Side-chain swaps in a minibinder against an AAA+ ATPase domain

The target is an AAA+ ATPase domain-containing protein, possibly just one domain of it.

Target sequence: MKAKTARLRQSATIEDVDYRAARGLDKSMFLKLTSADWIRRKHNLLITGPCGVGKSWLACALGQKACREDMSVAYHRASRLFTALALARADGRYAKLLKQIARVDLLILDDWGPETLTSDQRRDLMEIVEDRHEAKFIIVTSQVPVDQWYKIIGNPTLADAILDRLVHNAYRIELTGDSLRKRKPAQPETARA

The binder has 86 residues and three helices. Starting sequence: MKKFSKKQLRRFLENLRRIIDFIKEDIDKVPPEIIELQFEIGLLDFKEDAEFFDNPDDEELLKEFEELEEELIEAYREFKRRVRSQ

Folding the sequences together gives this model.
Amino acid sequence: MKAKTARLRQSATIEDVDYRAARGLDKSMFLKLTSADWIRRKHNLLITGPCGVGKSWLACALGQKACREDMSVAYHRASRLFTALALARADGRYAKLLKQIARVDLLILDDWGPETLTSDQRRDLMEIVEDRHEAKFIIVTSQVPVDQWYKIIGNPTLADAILDRLVHNAYRIELTGDSLRKRKPAQPETARA
Amino acid sequence: MKKFSKKQLRRFLENLRRIIDFIKEDIDKVPPEIIELQFEIGLLDFKEDAEFFDNPDDEELLKEFEELEEELIEAYREFKRRVRSQ
């Protein structure tokens, strides 16, 4: 007798109560964002919006979908990854760490910004995005709107080079408190005006 | 039915763990309607992924998957109790 069969019955009971009561706002938007079409295209994905709107959750949900498509996935908070690269430079393991990052099909770089990059971090980001060109892709989440990223990268020449690789072919998802767009249904008399 | 290696299944579990952790961190910071949606999608992911862990040769991975699912279900029950007490 399979333990999995007993588990499925328990899970199904709980879910039968929950799904229909949750005619949640924006359910169709989240379902579209987790579709396989986004993942199979392997374009970069830039998720922006204020703190607390679900950017990190969405990035990881998309990472799980990429795993189902037989992709390797790595997740790093941006500040922790830059710190790890700085330590790797100091202890002689920089090239090894960059190779480890370069091997995965999808890199999730979570919570980037708003701090301006140092010269070393700028070069690190350039190496990461260049190694991923054409065959691999990155999801970046940030509180900073994409239009302001050249300011947090700094150095106009490197910023242009980095953004050409990150943004030109990327999909953009802007999450706001209002971009999840809780639009109230129009009142029937208002809709008739 | 797809077959996945132990390494691939470990990546599935790591990502499922991250999803649960982010939902739990977001519970007090994100509007309840969005938290409800995150739980709904997360529970569907566990339901869809269950077949990938139906492997009698690797009971540790199945146990870890089931523990993660139970953690998400319990977090969802607690969230629903908090919403209903208002």

The site centers on the target helix running from S56 to E69, flanked by K27 and F30 on one side and a strand bearing V73 and Y75 on the other. Every structure and outcome here is computed, and none is measured. Each round makes its swaps in the incumbent, the best design so far, and is judged against it.

Round 1. The swaps are L16F and E33S. Binder L16, in helix 1, rests against target Q64, while E33, in helix 2, has no lasting contact. The predicted change in binding is a large decrease, and the starting design stays. No reliable pose emerges. A phenyl ring may be too bulky beside Q64, but the loss of E33 could also matter.

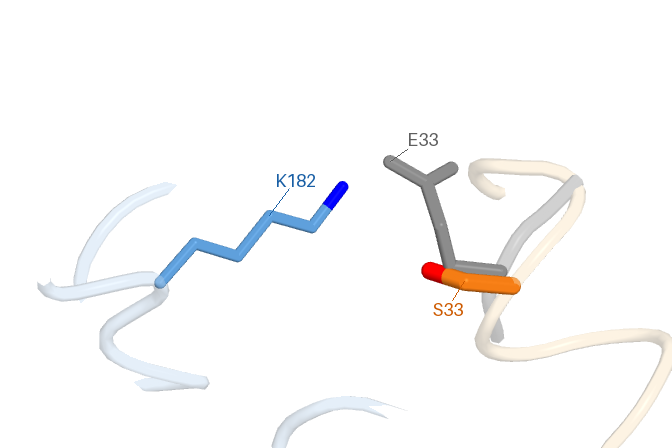
E33S near target K182, overlaid on the incumbent's pose, with the old side chain gray, the new one orange and target residues blue. Each close-up shows one of several predicted models, with close polar atoms joined by dashes; the text counts only contacts that most of the models share.

Round 2. R11N and F22H both fall in helix 1. Binder R11 lies against target C67 and S72, and F22 against target S56, W57, C60 and Y75. Relative to the incumbent, the pair is predicted to disfavor complex formation and is dropped. The binder shifts, N11 finds no steady partner, and H22 keeps its neighbors except Y75. A smaller, more polar ring plausibly covers this largely hydrophobic patch less well, though neither swap is isolated.

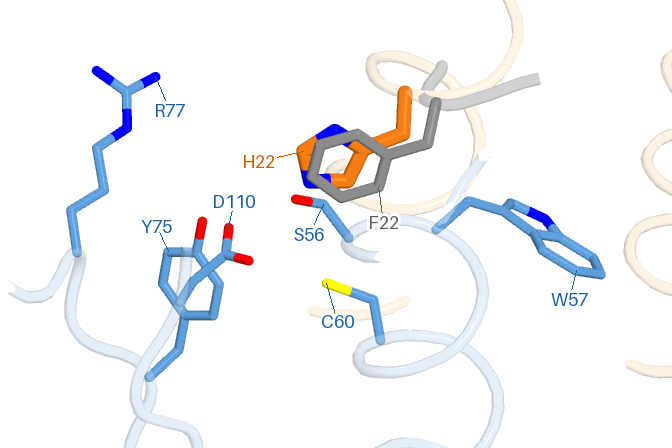
F22H with target S56, W57, C60 and Y75.

Round 3. Helix 2 takes E33Q, D45A and K47R. Binder E33 has no steady partner, D45 forms a salt bridge with target R68, and K47 forms one with target E15. The modelled grip on the target loosens greatly, so the incumbent stands. The complex cannot be placed with confidence. Alanine gives up the salt bridge and offers little surface in return, which may contribute.

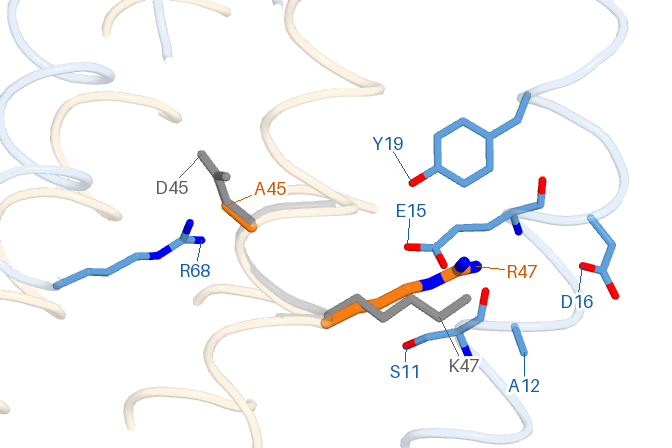
K47R and D45A overlaid on the incumbent's pose, with target E15, Y19 and R68.

Round 4. The swaps are I19L and D28P. Binder I19, in helix 1, nestles against target W57, C60 and A61, and D28 sits in the following loop without a regular contact. When they are introduced, predicted binding declines sharply, and neither is kept. There is no trustworthy pose to inspect. Leucine branches differently from isoleucine and may fit poorly, or proline may restrict the loop that positions helix 2.

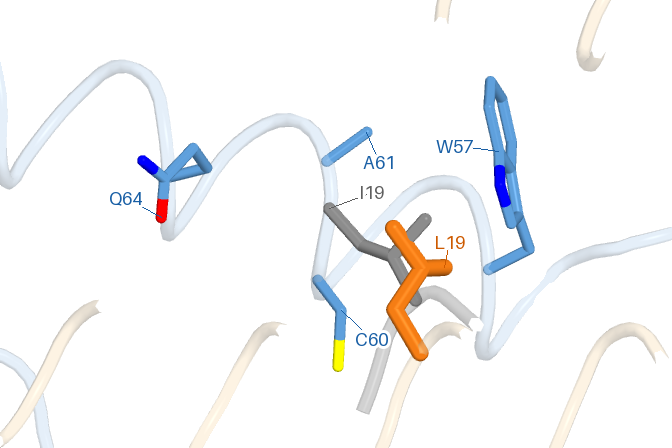
I19L overlaid on the incumbent's pose, with target W57, C60, A61 and Q64.

Round 5. Here F12M is examined together with D28P. Binder F12, in helix 1, leans on target C67 and R68, while D28 has no steady partner. Predicted binding is greatly diminished, and the incumbent remains. Again the pose is uncertain. The proline shared with round 4 is a natural suspect, although it is never tested alone.

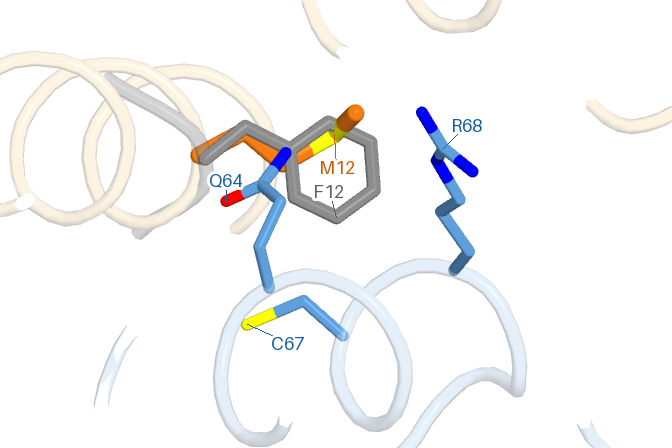
F12M overlaid on the incumbent's pose, with target Q64, C67 and R68.

Round 6. The swaps are R11I, N15I and E33F. Binder R11 touches target C67 and S72, N15 in helix 1 touches target Q64, and E33 has no lasting contact. Put simply, this binder is expected to stick much less tightly, and it is discarded. No dependable pose results. Isoleucine side chains cannot hydrogen-bond to the polar groups nearby, which may be costly. Every variant replacing E33 has also fared badly, for reasons its contacts do not explain.

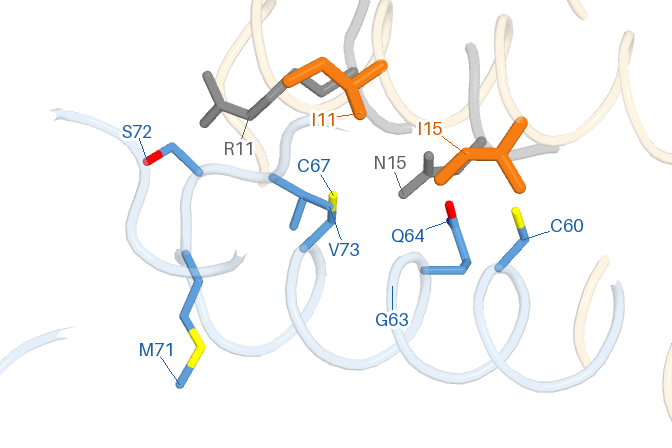
N15I and R11I overlaid on the incumbent's pose, with target Q64, C67, S72 and V73.

Round 7. The swaps are F4V, near the binder's N-terminus, and E69P, in helix 3. Binder F4 grazes target C67, R68 and D70, and binder E69 just reaches target S11. The computed change in binding is a large decrease, leaving the incumbent in place. The binding mode is unresolved. Such light contacts hardly account for the loss, but a mid-helix proline removes a backbone hydrogen bond and may disturb the fold.

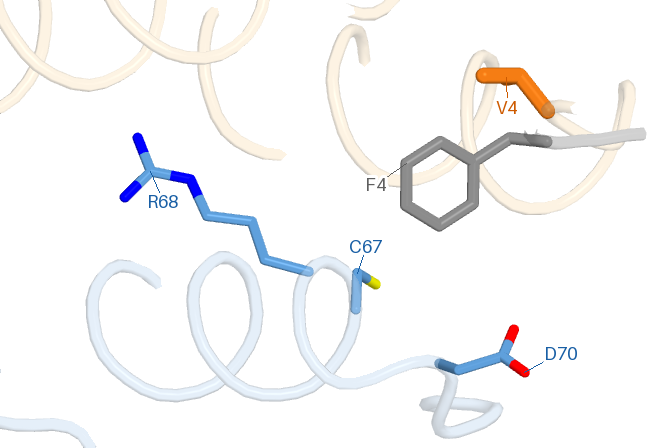
F4V overlaid on the incumbent's pose, with target C67, R68 and D70.

Round 8. G42T and L44E go into helix 2, and R82Q into helix 3. Binder L44 rests on target Y19, while G42 and R82 have no steady contacts. Relative to the incumbent, the set is predicted to favor complex formation, and all three swaps are carried forward. T42 brushes target W57, and E44 and Q82 have no regular partners. The pose shifts, with binder I19 trading target W57 for Q64 and binder K29 reaching target G52. Filling the space beside W57 or releasing Y19 may let the binder settle better, but no single swap can be credited.

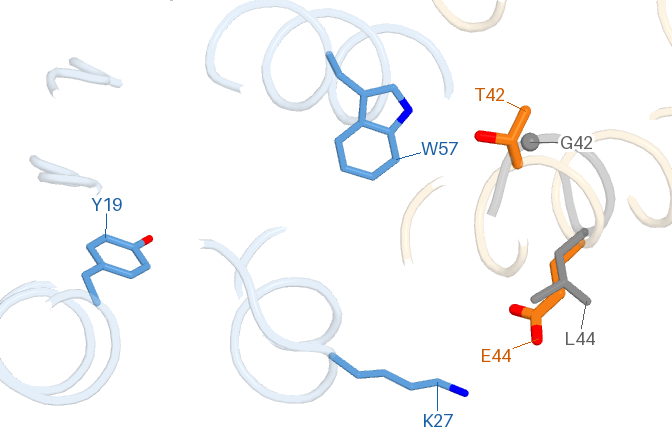
L44E and G42T with target Y19, K27 and W57.

Round 9. R11N and F12M are now combined. In the current pose, binder R11 hydrogen-bonds to the backbone of target V73, and F12 lies on target C67 and R68. The predicted grip tightens, and this variant becomes the incumbent. N11 and M12 keep those same contacts while a few others lapse, so the contacts do not explain the gain. Asparagine may make the bond with less flexibility to lose, and methionine may adapt better to the surface. Both swaps appeared in earlier losing variants, suggesting that their partners or the earlier background were responsible.

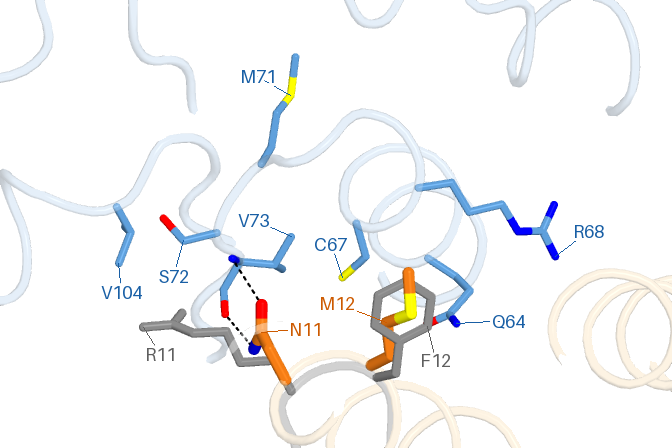
R11N and F12M with target C67, R68 and V73.

Round 10. The swaps are F22Y and L37Q. Binder F22 covers target S56, W57, C60 and Y75, and L37, in helix 2, lies along target L25, D26 and K27. When both are introduced, modelled binding declines steeply, so they are set aside. No credible pose is found. Each adds a polar group at a packed position, and burying either without a partner could be costly.

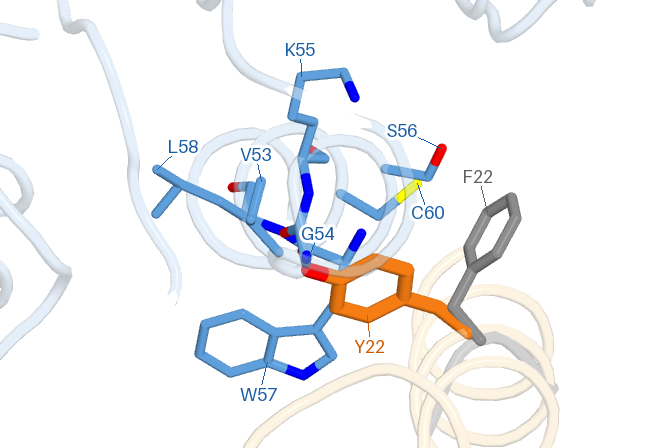
F22Y overlaid on the incumbent's pose, with target S56, W57 and C60.

Round 11. Here N11Q and F22N are examined. Binder N11 bonds to the backbone of target V73, and F22 occupies the patch between target W57 and Y75. Predicted binding is strongly diminished, and the incumbent holds. Q11 keeps the bond and also leans on V73. N22 hydrogen-bonds to the backbone of target S56 but leaves W57, C60 and Y75, and the pose moves. Losing the ring is the likelier cause, since a hydrogen bond is a poor substitute for broad nonpolar packing.

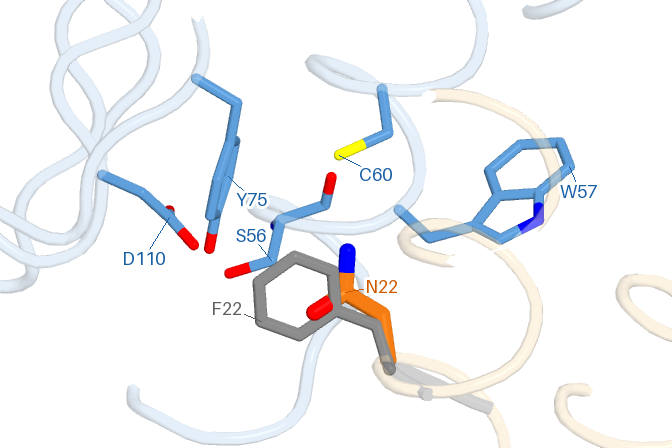
F22N with target S56, W57, C60 and Y75, the old binder overlaid on the new pose.

Round 12. Helix 1 takes M12Q and R18N. Binder M12 rests on target C67 and R68, and R18 on target C60 and Y75. Put simply, the variant is predicted to stick far less tightly and is not retained. Its placement is unreliable. Both swaps put amides against cysteine-containing patches that probably prefer nonpolar surface, such as the stem of arginine supplies.

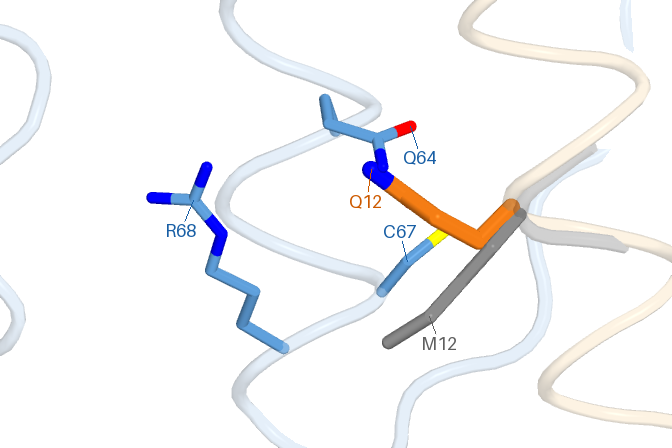
M12Q overlaid on the incumbent's pose, with target Q64, C67 and R68.

Round 13. The swaps are R18L and D45M. Binder R18 lies against target C60 and Y75, while D45 forms salt bridges with target K65 and R68 and a backbone hydrogen bond with R68. The predicted change in binding is an increase, and both are carried forward. L18 keeps C60 and Y75, and M45 spreads across target F30, A61, Q64 and K65. Binder M12 and N15 pick up target Q64, and binder I34 picks up target L180. Methionine seems to reach nonpolar surface that aspartate, or the alanine of round 3, is too short to cover. Leucine may contribute too, by packing without a charge.

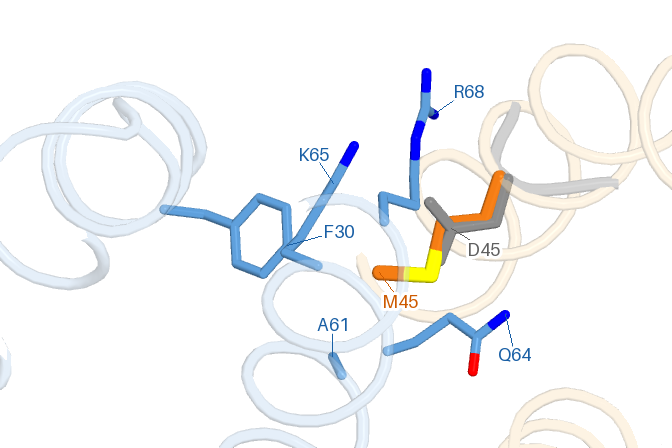
D45M with target F30, A61, Q64, K65 and R68.

Round 14. The swaps are D26W, in helix 1, and I41Y, in helix 2. Binder D26 skims target G54 and W57, and I41 sits against target F30 and W57. Relative to the incumbent, the pair is predicted to disfavor the complex and is dropped. W26 meets target C51 and G52, and Y41 keeps its neighbors while bonding to the backbone of target K27. However, binder E40 loses its salt bridge to K27, and binder I19 leaves target Q64. The larger rings may crowd out existing interactions.

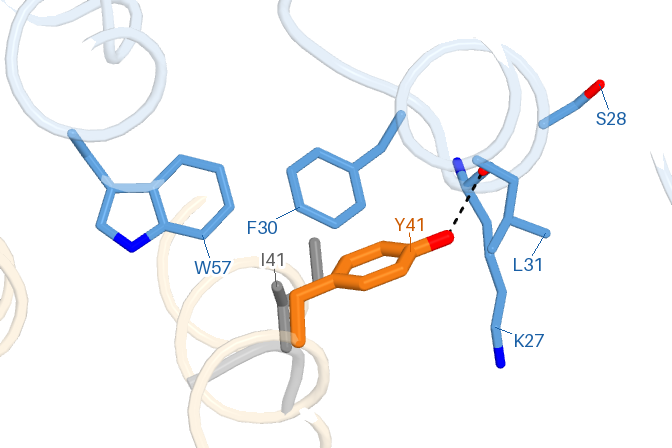
I41Y with target K27, F30 and W57.

Round 15. The swaps are L18G and E48Y. Binder L18 covers target C60 and Y75, and E48, in helix 2, forms salt bridges with target K65 and R68. The computed grip loosens, so the incumbent stays. G18 has no steady contact, and Y48 lies on R68 without the charge pairing. Lost packing, lost salt bridges and glycine's weak helix preference could all contribute.

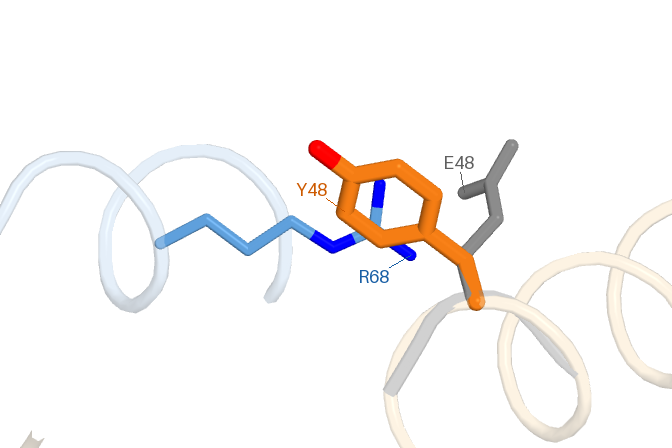
E48Y with target R68, the old binder overlaid on the new pose.

Round 16. Helix 1 takes Q8H and F22W. Binder Q8 only grazes target D70, and F22 contacts target S56, W57, C60 and Y75. When they are introduced, predicted binding holds about steady, and the incumbent is kept. H8 bonds to the backbone of target C67 and rests on C67, D70 and M71. W22 gives up C60 but hydrogen-bonds to Y75, while binder E48 loses its salt bridge to target R68. Gains and losses may cancel, and a large, mostly nonpolar ring appears tolerable at position 22.

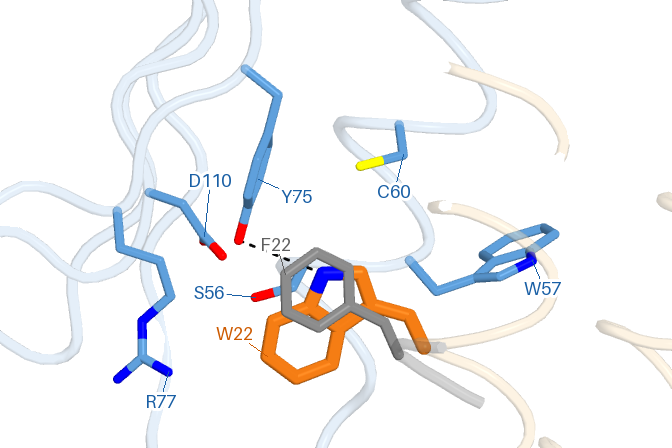
F22W with target S56, W57, C60 and Y75.

Round 17. Here I34L and E48D, both in helix 2, are examined. Binder I34 touches target L25 and L180, and E48 pairs with target K65 and R68. Predicted binding is essentially unaffected, and neither swap is adopted. L34 moves to target V53, the shorter D48 scarcely reaches R68, and binder E44 gains a salt bridge to target K27. That new pair may compensate, or the salt bridges at position 48 may matter only modestly.

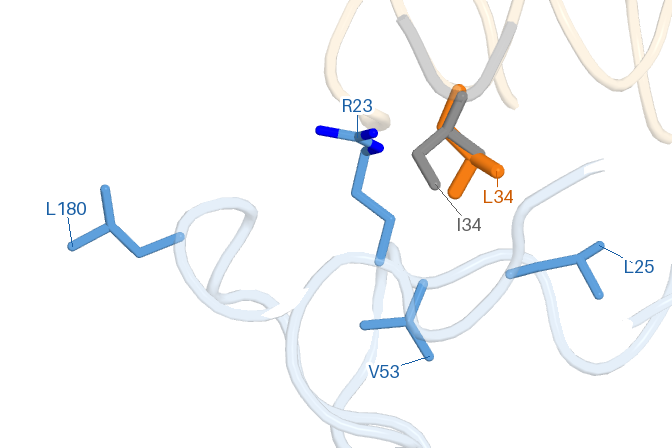
I34L with target L25, V53 and L180.

The best design overall comes from round 13 and carries R11N, F12M, R18L, G42T, L44E, D45M and R82Q. Its modelled interface is confident, and its predicted binding is far better than the start's.

Final sequence: MKKFSKKQLRNMLENLRLIIDFIKEDIDKVPPEIIELQFEITLEMFKEDAEFFDNPDDEELLKEFEELEEELIEAYREFKRQVRSQ

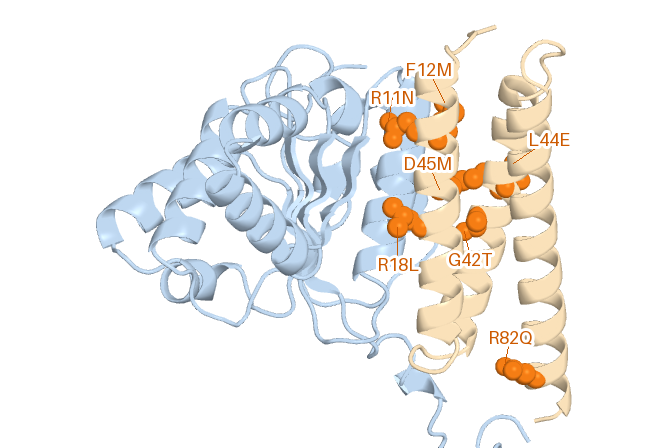
The whole final complex, with the target pale blue, the binder pale orange and side chains that differ from the start as orange spheres.

The predictions favor a binder that lays nonpolar side chains along the target's central helix, although swaps made in groups leave each preference an inference. On helix 1, they favor phenylalanine or perhaps tryptophan at 22, leucine at 18 and isoleucine at 19, together covering target W57, C60 and Y75, with methionine at 12 against target C67 and R68. On helix 2, they favor L37 along target L25 to K27, I41 against target F30 and W57, and a long nonpolar side chain at 45 reaching target F30 and A61.

Polar groups are favored where they have partners. In the final model, binder N11 bonds to the backbone of target V73, N15 to target Q64 and T42 to target W57. Acidic binder residues E40, E48 and D49 meet the target's basic K27, K65 and R68.

The predictions argue against small or more polar replacements at binder positions 18 and 22, amides at 12 and 37, added bulk at 16, 26 and 41, and proline at 28 or within helix 3. They also counsel caution in replacing binder E33, which ends up against target L180.